Scientist: A proline stands out on a helix at this site on our target, a bacterial Gfo/Idh/MocA-like oxidoreductase N-terminal domain-containing protein. The target sequence is: MMAEQLNVAIIGCGGISGAHIPNILKTPEIRLVATMDVIEEGVSRSGRRVGARVRAEEGNADYYTTDLDRILSDPNIDAVLICSTHDTHADIAIKACGAGKHIFAEKPLAMTLDEARRVQQAVHESGVQLMSGWWFKHSPVTKRLREVIPQPYYTLFTCRVLYDKPDDPEGPYGRDGILDNSGYNLYWIWHVMRSQPVEILAMGYDGQPTNTSTIIIRFANGGIGTSVFSTVGSGGALPKHYAEVLAGPVSAATVRFGNLTFQGTDEPGIEHNEYHNGFDEEMGMFARLCLEGGPSPMDAWEACVPTLIFEKAIESMRTHQPVPVNIEDEFYLPNGKLPASIENFGDVEH

The starting design, an 89-residue minibinder, is: GVRELKIKVRMKKDDKEKLVKEVKEKLEEAGVKDVKLKEVDVGEEMGEIYVAYVALMDDGLAIMVIANLMPINEDEVDAYVKIYIRNLN

This is the structural model for those sequences.
Amino acid sequence: MMAEQLNVAIIGCGGISGAHIPNILKTPEIRLVATMDVIEEGVSRSGRRVGARVRAEEGNADYYTTDLDRILSDPNIDAVLICSTHDTHADIAIKACGAGKHIFAEKPLAMTLDEARRVQQAVHESGVQLMSGWWFKHSPVTKRLREVIPQPYYTLFTCRVLYDKPDDPEGPYGRDGILDNSGYNLYWIWHVMRSQPVEILAMGYDGQPTNTSTIIIRFANGGIGTSVFSTVGSGGALPKHYAEVLAGPVSAATVRFGNLTFQGTDEPGIEHNEYHNGFDEEMGMFARLCLEGGPSPMDAWEACVPTLIFEKAIESMRTHQPVPVNIEDEFYLPNGKLPASIENFGDVEH
Amino acid sequence: GVRELKIKVRMKKDDKEKLVKEVKEKLEEAGVKDVKLKEVDVGEEMGEIYVAYVALMDDGLAIMVIANLMPINEDEVDAYVKIYIRNLN
């Protein structure tokens, strides 16, 4: 008989942890036992209260702590939700593996390819379950698009983030924040193209990996994916996310994942999709993974495809050359083989 | 389990006070009174607003509100609101 509830702790009680609180509370298969942050209470950049105590109060946790080891050593905690700063995700995930805790990790799971390999190895050797948070995968828009167009020739995905200094190419994000924002583009393109990347050509503003970049991915099936990320531009006129997919006589487009429009087919699209659809499903998916088993909705290999592509893109920007890519040569291979999640381009039924 | 209520509210894009009022009215219709909603998350993209609230009631009920505010024009949005009620006891 499987356990009725998964006992979880939040590690990292900043802004994104607040987004998970209502989804944790509405998921009967999850009990929030504890929250952890080095800060008991503070104020975020947007002026909202954050911190271990605040999230414990909001989520009805049994306790809060500033000590990560207390979370990892607590036998009443089955799993951790890693919502801390990007540079800590991989290290905390590896420690959770060593402590036998299942892991939900916010994207990006790993900031470098070296970190990705170490997390992948730790997950394999420990046998814990891991799910990560590139949630656009779970959008009804993504699912419907892939049903109608299984083999596109071209995908464009753009992300434009507005901030109050639109002529500053350094922008509000460092290199890690650029991966955080553009990783949705890179994951989605790979997932939709259903082919492995073989070559990457990229250019950043002023020749550097800055807050304005274009990454072109050539796939083994001959297709092309293009990712555009920028923090320069005007507010209001252009969508933050736009994607289009071309497959000969059939094409598709989505604006902010709020719709899905097809041309060249009688297949119905989606006239309206609520922004949070998909994200709100993640906690339920994670609970079922941990309680019932099966393939992860976003395992440690799949979650790190953006990290791999991004590292090769940075190399291309620096060298001004196309960079060859072979996922099999770059990732940790459990039992010497690529996992099914990579071979199936994230086509995992869960 | 978990009880779900839905409302749609036409409102000015910055009128969170109306959003909260409408949620409280729907909750009162459902027998849940004196709810004190706490904003736990907010985000904005091209005028589209995602906002979430939580309330933990003294009797053990948890109220979770997730709203997606979709622009209609310069000044107005349609707020698509899901309200969840769960007894934590």

How do they meet?

Colleague: That proline is target P22, and the binder's strands lie across it and nearby L25 and K26. Other parts of the binder reach charged target residues, including R48, E58, K240 and R256. Every structure and binding effect we discuss is inferred by computation, not measured.

Scientist: Does V40A in the binder confer improved predicted recognition of the target?

Colleague: No, predicted recognition worsens. Binder V40 sits in a loop, against target G18, P22 and E58. Alanine reaches only P22, which suggests that valine's branches fill useful space. The starting design remains the baseline.

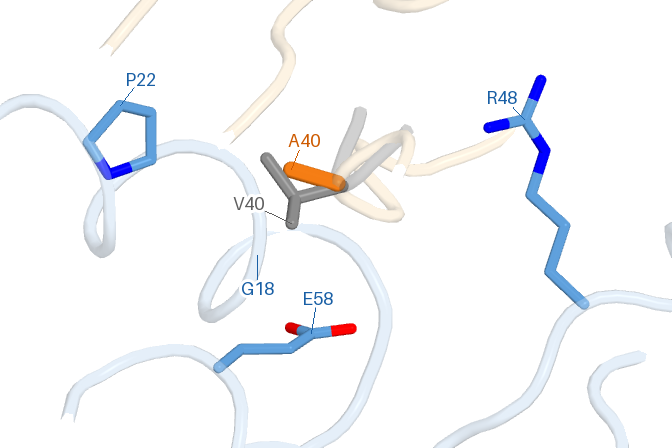
V40A near target G18, P22, R48 and E58, with the old side chain gray, the new one orange and target residues blue. Throughout, dashed lines are the polar contacts of just the one model drawn; only those that persist from model to model count as bonds in the text.

Scientist: R86Y: keep or toss, going by predicted binding?

Colleague: Toss; predicted binding is far worse. From the binder's fourth strand, R86 hydrogen-bonds to the backbone of target L25 and T27 and rests on P28. Tyrosine probably cannot replace arginine's spread of hydrogen-bond donors, though this candidate's placement is too uncertain to describe its contacts.

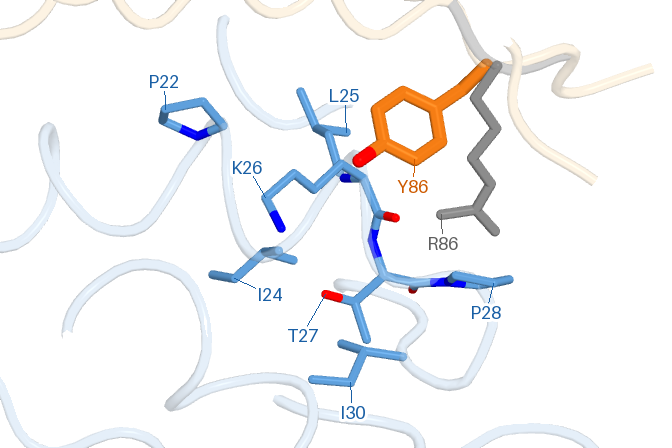
R86Y overlaid on the baseline pose, with target L25, T27, P28 and their neighbors.

Scientist: Is E45Y predicted to strengthen or weaken binding?

Colleague: Neither; predicted binding stays about the same. E45, in the binder's second helix, forms a salt bridge with target K240 and touches Y275. Tyrosine gives up both but still lies against K240 and hydrogen-bonds to it, which may compensate.

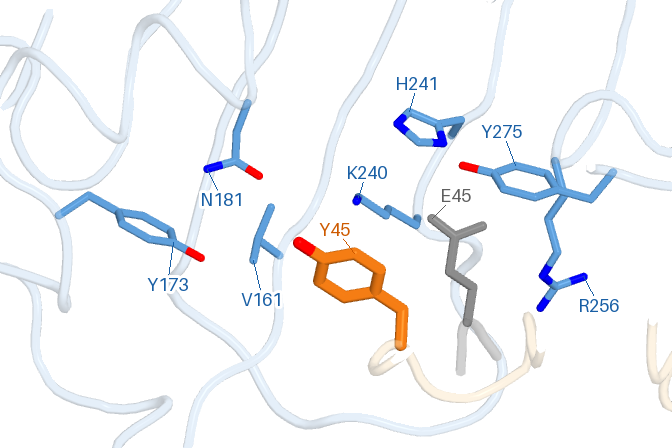
E45Y among target residues including K240, R256 and Y275.

Scientist: Would M64A be expected to bind less well than the baseline?

Colleague: No, it is expected to bind better. M64, on the binder's third strand, contacts target P22, L25 and K26, while alanine touches only P22. Methionine may be too bulky for the sheet to settle comfortably on this helix. The salt bridge from binder E48 to target R256 disappears, but it also does with V40A and E45Y, so that hardly explains the gain. M64A becomes the baseline.

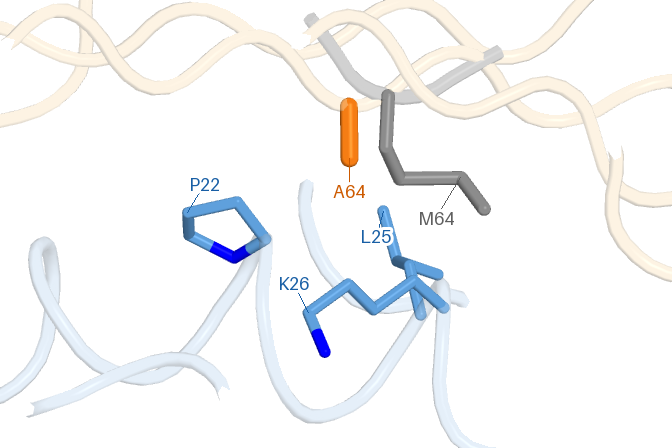
M64A opposite target P22, L25 and K26.

Scientist: Does adding I66Q improve predicted recognition?

Colleague: No; predicted recognition is essentially unaffected. Binder I66, farther along that strand, leans on target P22. Glutamine preserves the contact and adds a hydrogen bond to target N23, perhaps earning only enough to repay the cost of taking its amide out of water.

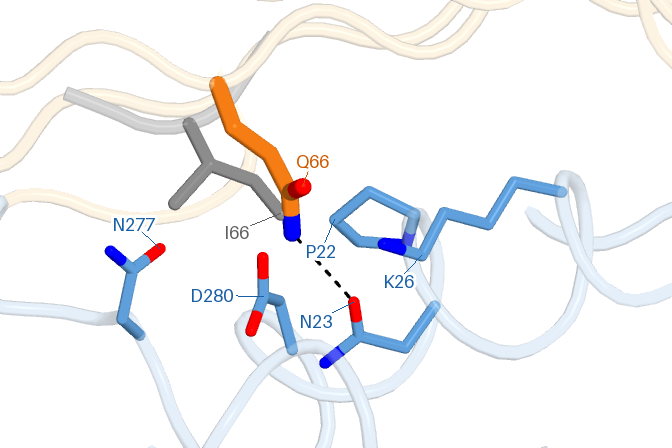
I66Q with target P22, N23, K26, N277 and D280.

Scientist: Keep or toss K13R, on the binding prediction?

Colleague: Either; predicted binding is much the same. Neither lysine nor arginine makes a lasting target contact from this binder loop, and the charge is conserved. The baseline retains lysine.

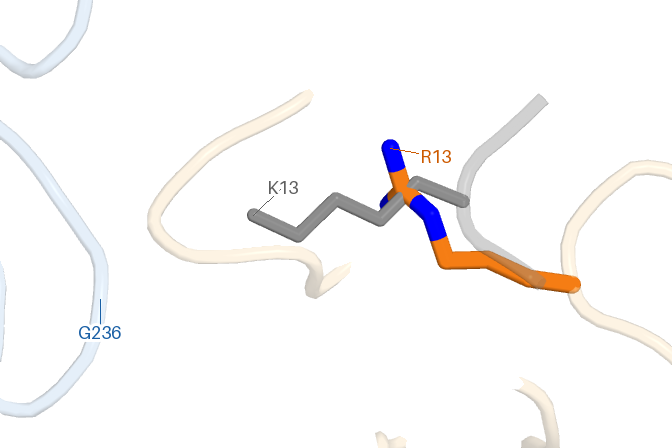
K13R shown with target G236.

Scientist: Should we expect V42Q to strengthen or weaken binding?

Colleague: Neither; computed binding hardly moves. Binder V42, in a loop, rests against target R48, whereas glutamine only grazes it. That particular contact seems to contribute little.

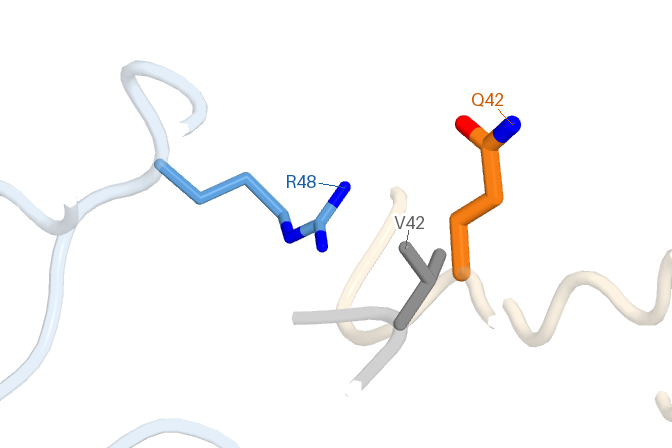
V42Q beside target R48.

Scientist: Would A52V bind less well than the baseline in the predictions?

Colleague: Yes, it is predicted to bind less well. A52, on the binder's second strand, just brushes target P22, and valine makes fuller contact. The likely trouble is crowding: a branched side chain may hold the sheet away from the rigid proline ring. Alanine stays.

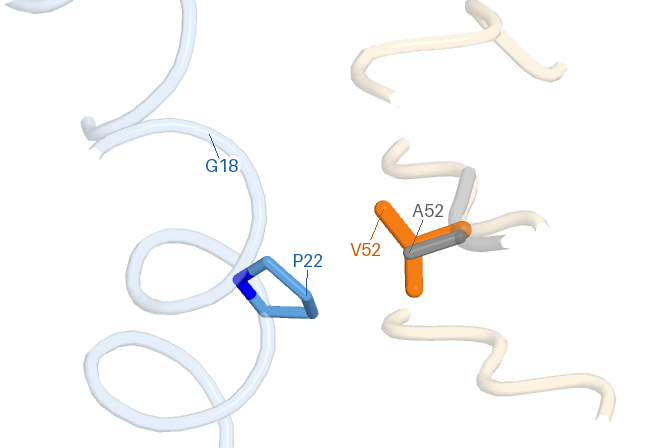
A52V opposite target G18 and P22.

Scientist: Is M70H modelled to bind more tightly than the baseline does?

Colleague: No, it is modelled to bind about as tightly. M70, on the binder's third strand, touches target R256 and E274, and histidine retains only E274. A backbone hydrogen bond appears between binder V40 and target R55, so small changes may be cancelling.

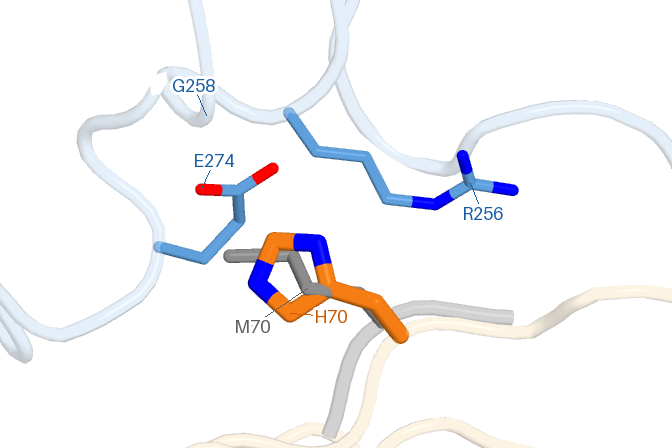
M70H with target R256, G258 and E274.

Scientist: What does E74D do to predicted affinity?

Colleague: It leaves predicted affinity about where it is. Binder E74 reaches from a loop to target G236. The shorter aspartate has the same charge but only skims target G235 and G236, suggesting that this contact is dispensable.

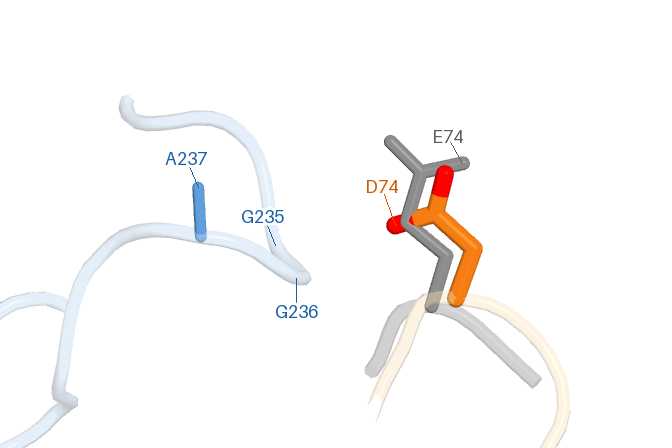
E74D near target G235, G236 and A237.

Scientist: Does K6E confer better recognition in the predictions?

Colleague: No; predicted recognition is about the same. K6, on the binder's first strand, lies against target Y275, while glutamate finds no stable partner. Binder I66 and N68 pick up contacts with target K26 and E274, respectively, possibly offsetting the loss.

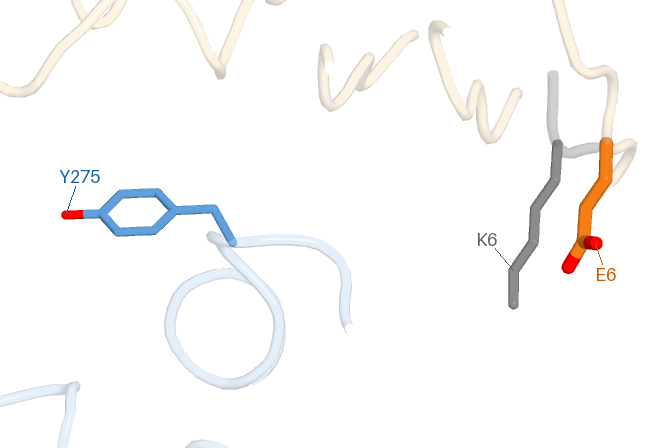
K6E shown with target Y275.

Scientist: And K6Q: keep or toss?

Colleague: Either; binding is predicted to change little. Glutamine also loses target Y275, the same contacts appear elsewhere, and binder N68 adds a hydrogen bond to target H276. Positive, negative and neutral side chains fare alike, so charge seems unimportant at binder position 6.

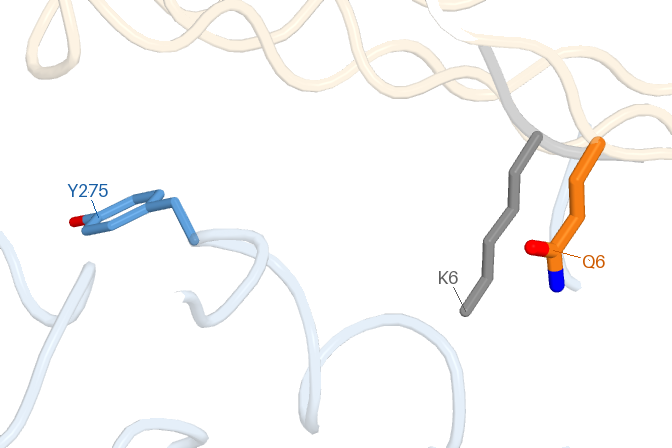
K6Q shown with target Y275.

Scientist: Is P71E predicted to strengthen binding or weaken it?

Colleague: Neither; predicted binding holds roughly level. P71, on the binder's third strand, touches target R256. Glutamate could in principle pair with that arginine, but it forms no persistent target contact. The baseline still carries M64A alone.

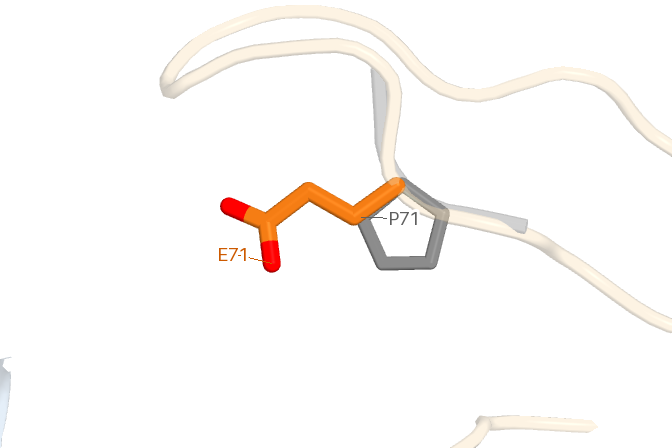
P71E, with the earlier binder overlaid on the candidate's pose.

Scientist: Would you expect E39M to bind less well than the baseline?

Colleague: No, about as well, by prediction. Binder loop residue E39 forms a salt bridge with target R48, which methionine scarcely reaches. The bridge between binder K38 and target E58 goes too. Binder I66 and N68 again gain contacts, and salt bridges competing with water may be worth little here.

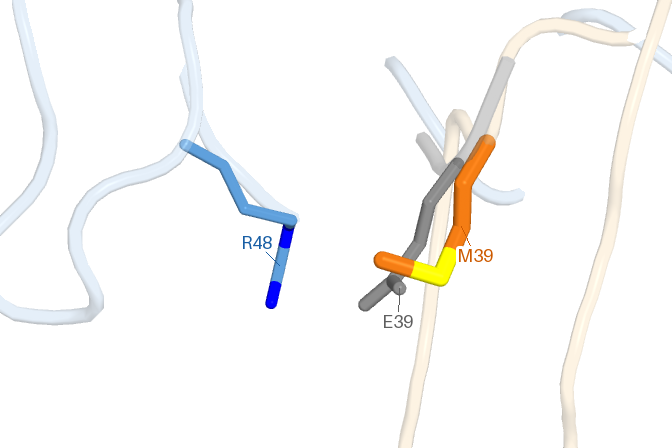
E39M beside target R48.

Scientist: Does the L56R candidate bind more tightly in the modelling?

Colleague: No, less tightly, as modelled. L56, on the binder's second strand, sits against target L25 and N60. Arginine hydrogen-bonds to target N60 and the E57 backbone, but loses L25, and the binder shifts position. The new bonds apparently fail to make up for the lost hydrophobic contact or the altered fit, so leucine stays.

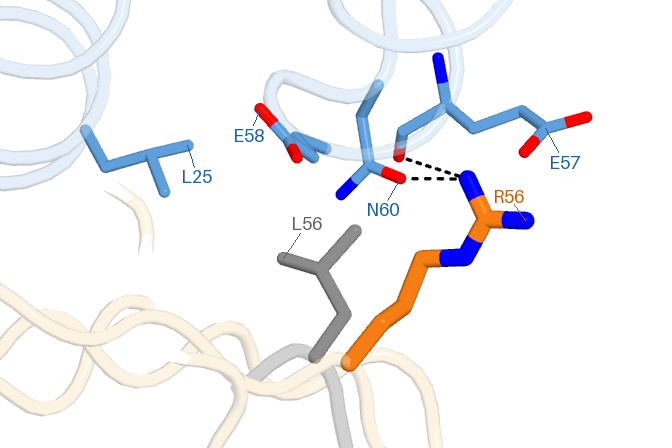
L56R with target L25, E57, E58 and N60.

Scientist: What does V54M do to computed affinity?

Colleague: It reduces computed affinity. V54, on the same binder strand, nestles against target P22 and L25. Methionine keeps L25 but trades P22 for target E58. Despite new contacts elsewhere, the longer, more flexible side chain seems a poorer fit, and the baseline keeps valine.

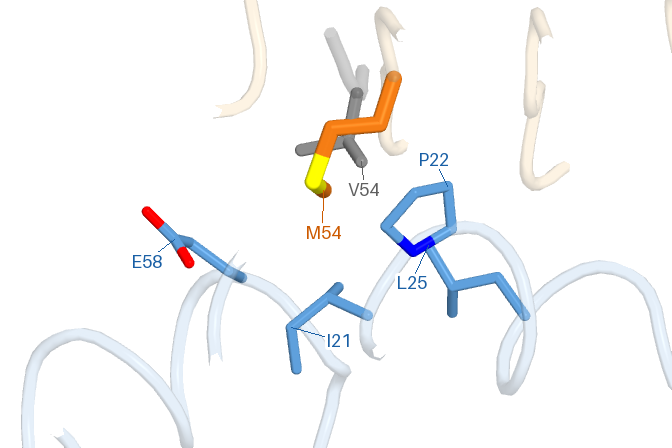
V54M with target I21, P22, L25 and E58.

Scientist: Does I49D confer improved predicted recognition?

Colleague: Yes, predicted recognition improves greatly. I49, in the binder's second helix, lies against target K240, whereas aspartate forms a salt bridge with target R256. A carboxylate plausibly suits this basic patch better than a hydrocarbon does. The binder also repositions: its D41 gains a hydrogen bond to target S46, contact with V50 and a backbone hydrogen bond to R55. Meanwhile binder K38 parts from target E58, and binder L56 from target L25. The gain may therefore reflect the new pose as well as the new charge pair. I49D joins the baseline.

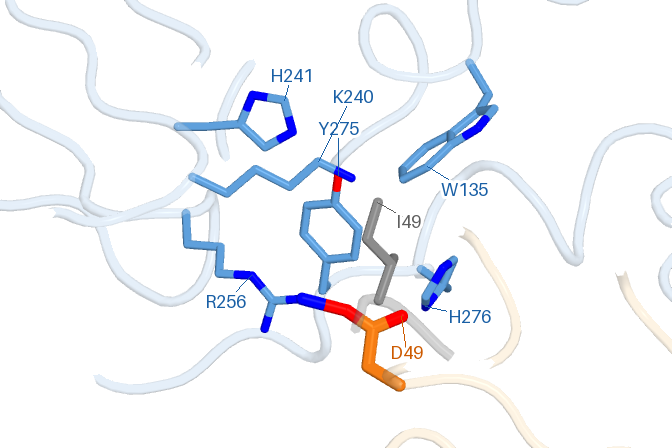
I49D among target residues including K240, R256, Y275 and H276.

Scientist: Which design comes out best overall?

Colleague: M64A+I49D, which is predicted to bind far better than the starting design and has a confidently modelled interface. Its sequence is: GVRELKIKVRMKKDDKEKLVKEVKEKLEEAGVKDVKLKEVDVGEEMGEDYVAYVALMDDGLAIAVIANLMPINEDEVDAYVKIYIRNLN

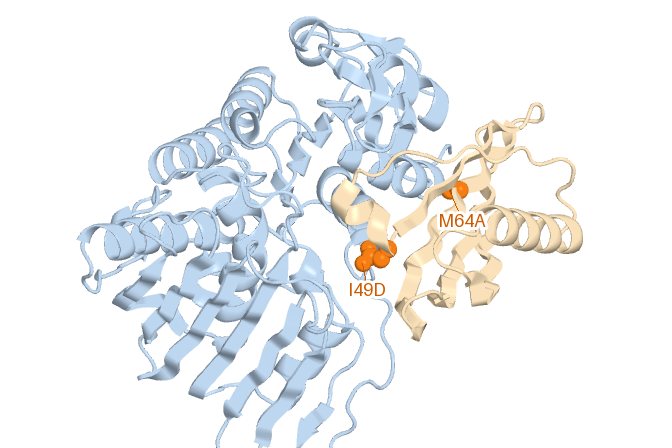
The whole final complex, with the target pale blue, the binder pale orange and the M64A+I49D side chains as orange spheres.

Scientist: So what does this target want from a binder?

Colleague: The predictions favor compact nonpolar side chains around target P22: alanine at binder positions 52 and 64, and valine at 54. Smaller is not always better, since binder position 40 does better with valine than with alanine. They also favor arginine at binder position 86, which in the final design hydrogen-bonds to the backbone of target I24, L25, T27 and I30, and aspartate at binder position 49, facing target R256.

In the final model, binder Y50 also hydrogen-bonds to target N23 and D280, binder D41 to target S44 and S46, and binder N68 to target H276, though no candidate tests those positions. Binder positions 6, 13, 39, 42, 45, 66, 70, 71 and 74 tolerate the substitutions tried, without clear benefit.

The predictions argue against adding bulk over the target's proline, putting tyrosine in place of binder R86, or swapping binder L56 for arginine. Extra contacts alone are a poor guide here; the modelled interface favors side chains whose size and charge suit the surface they face.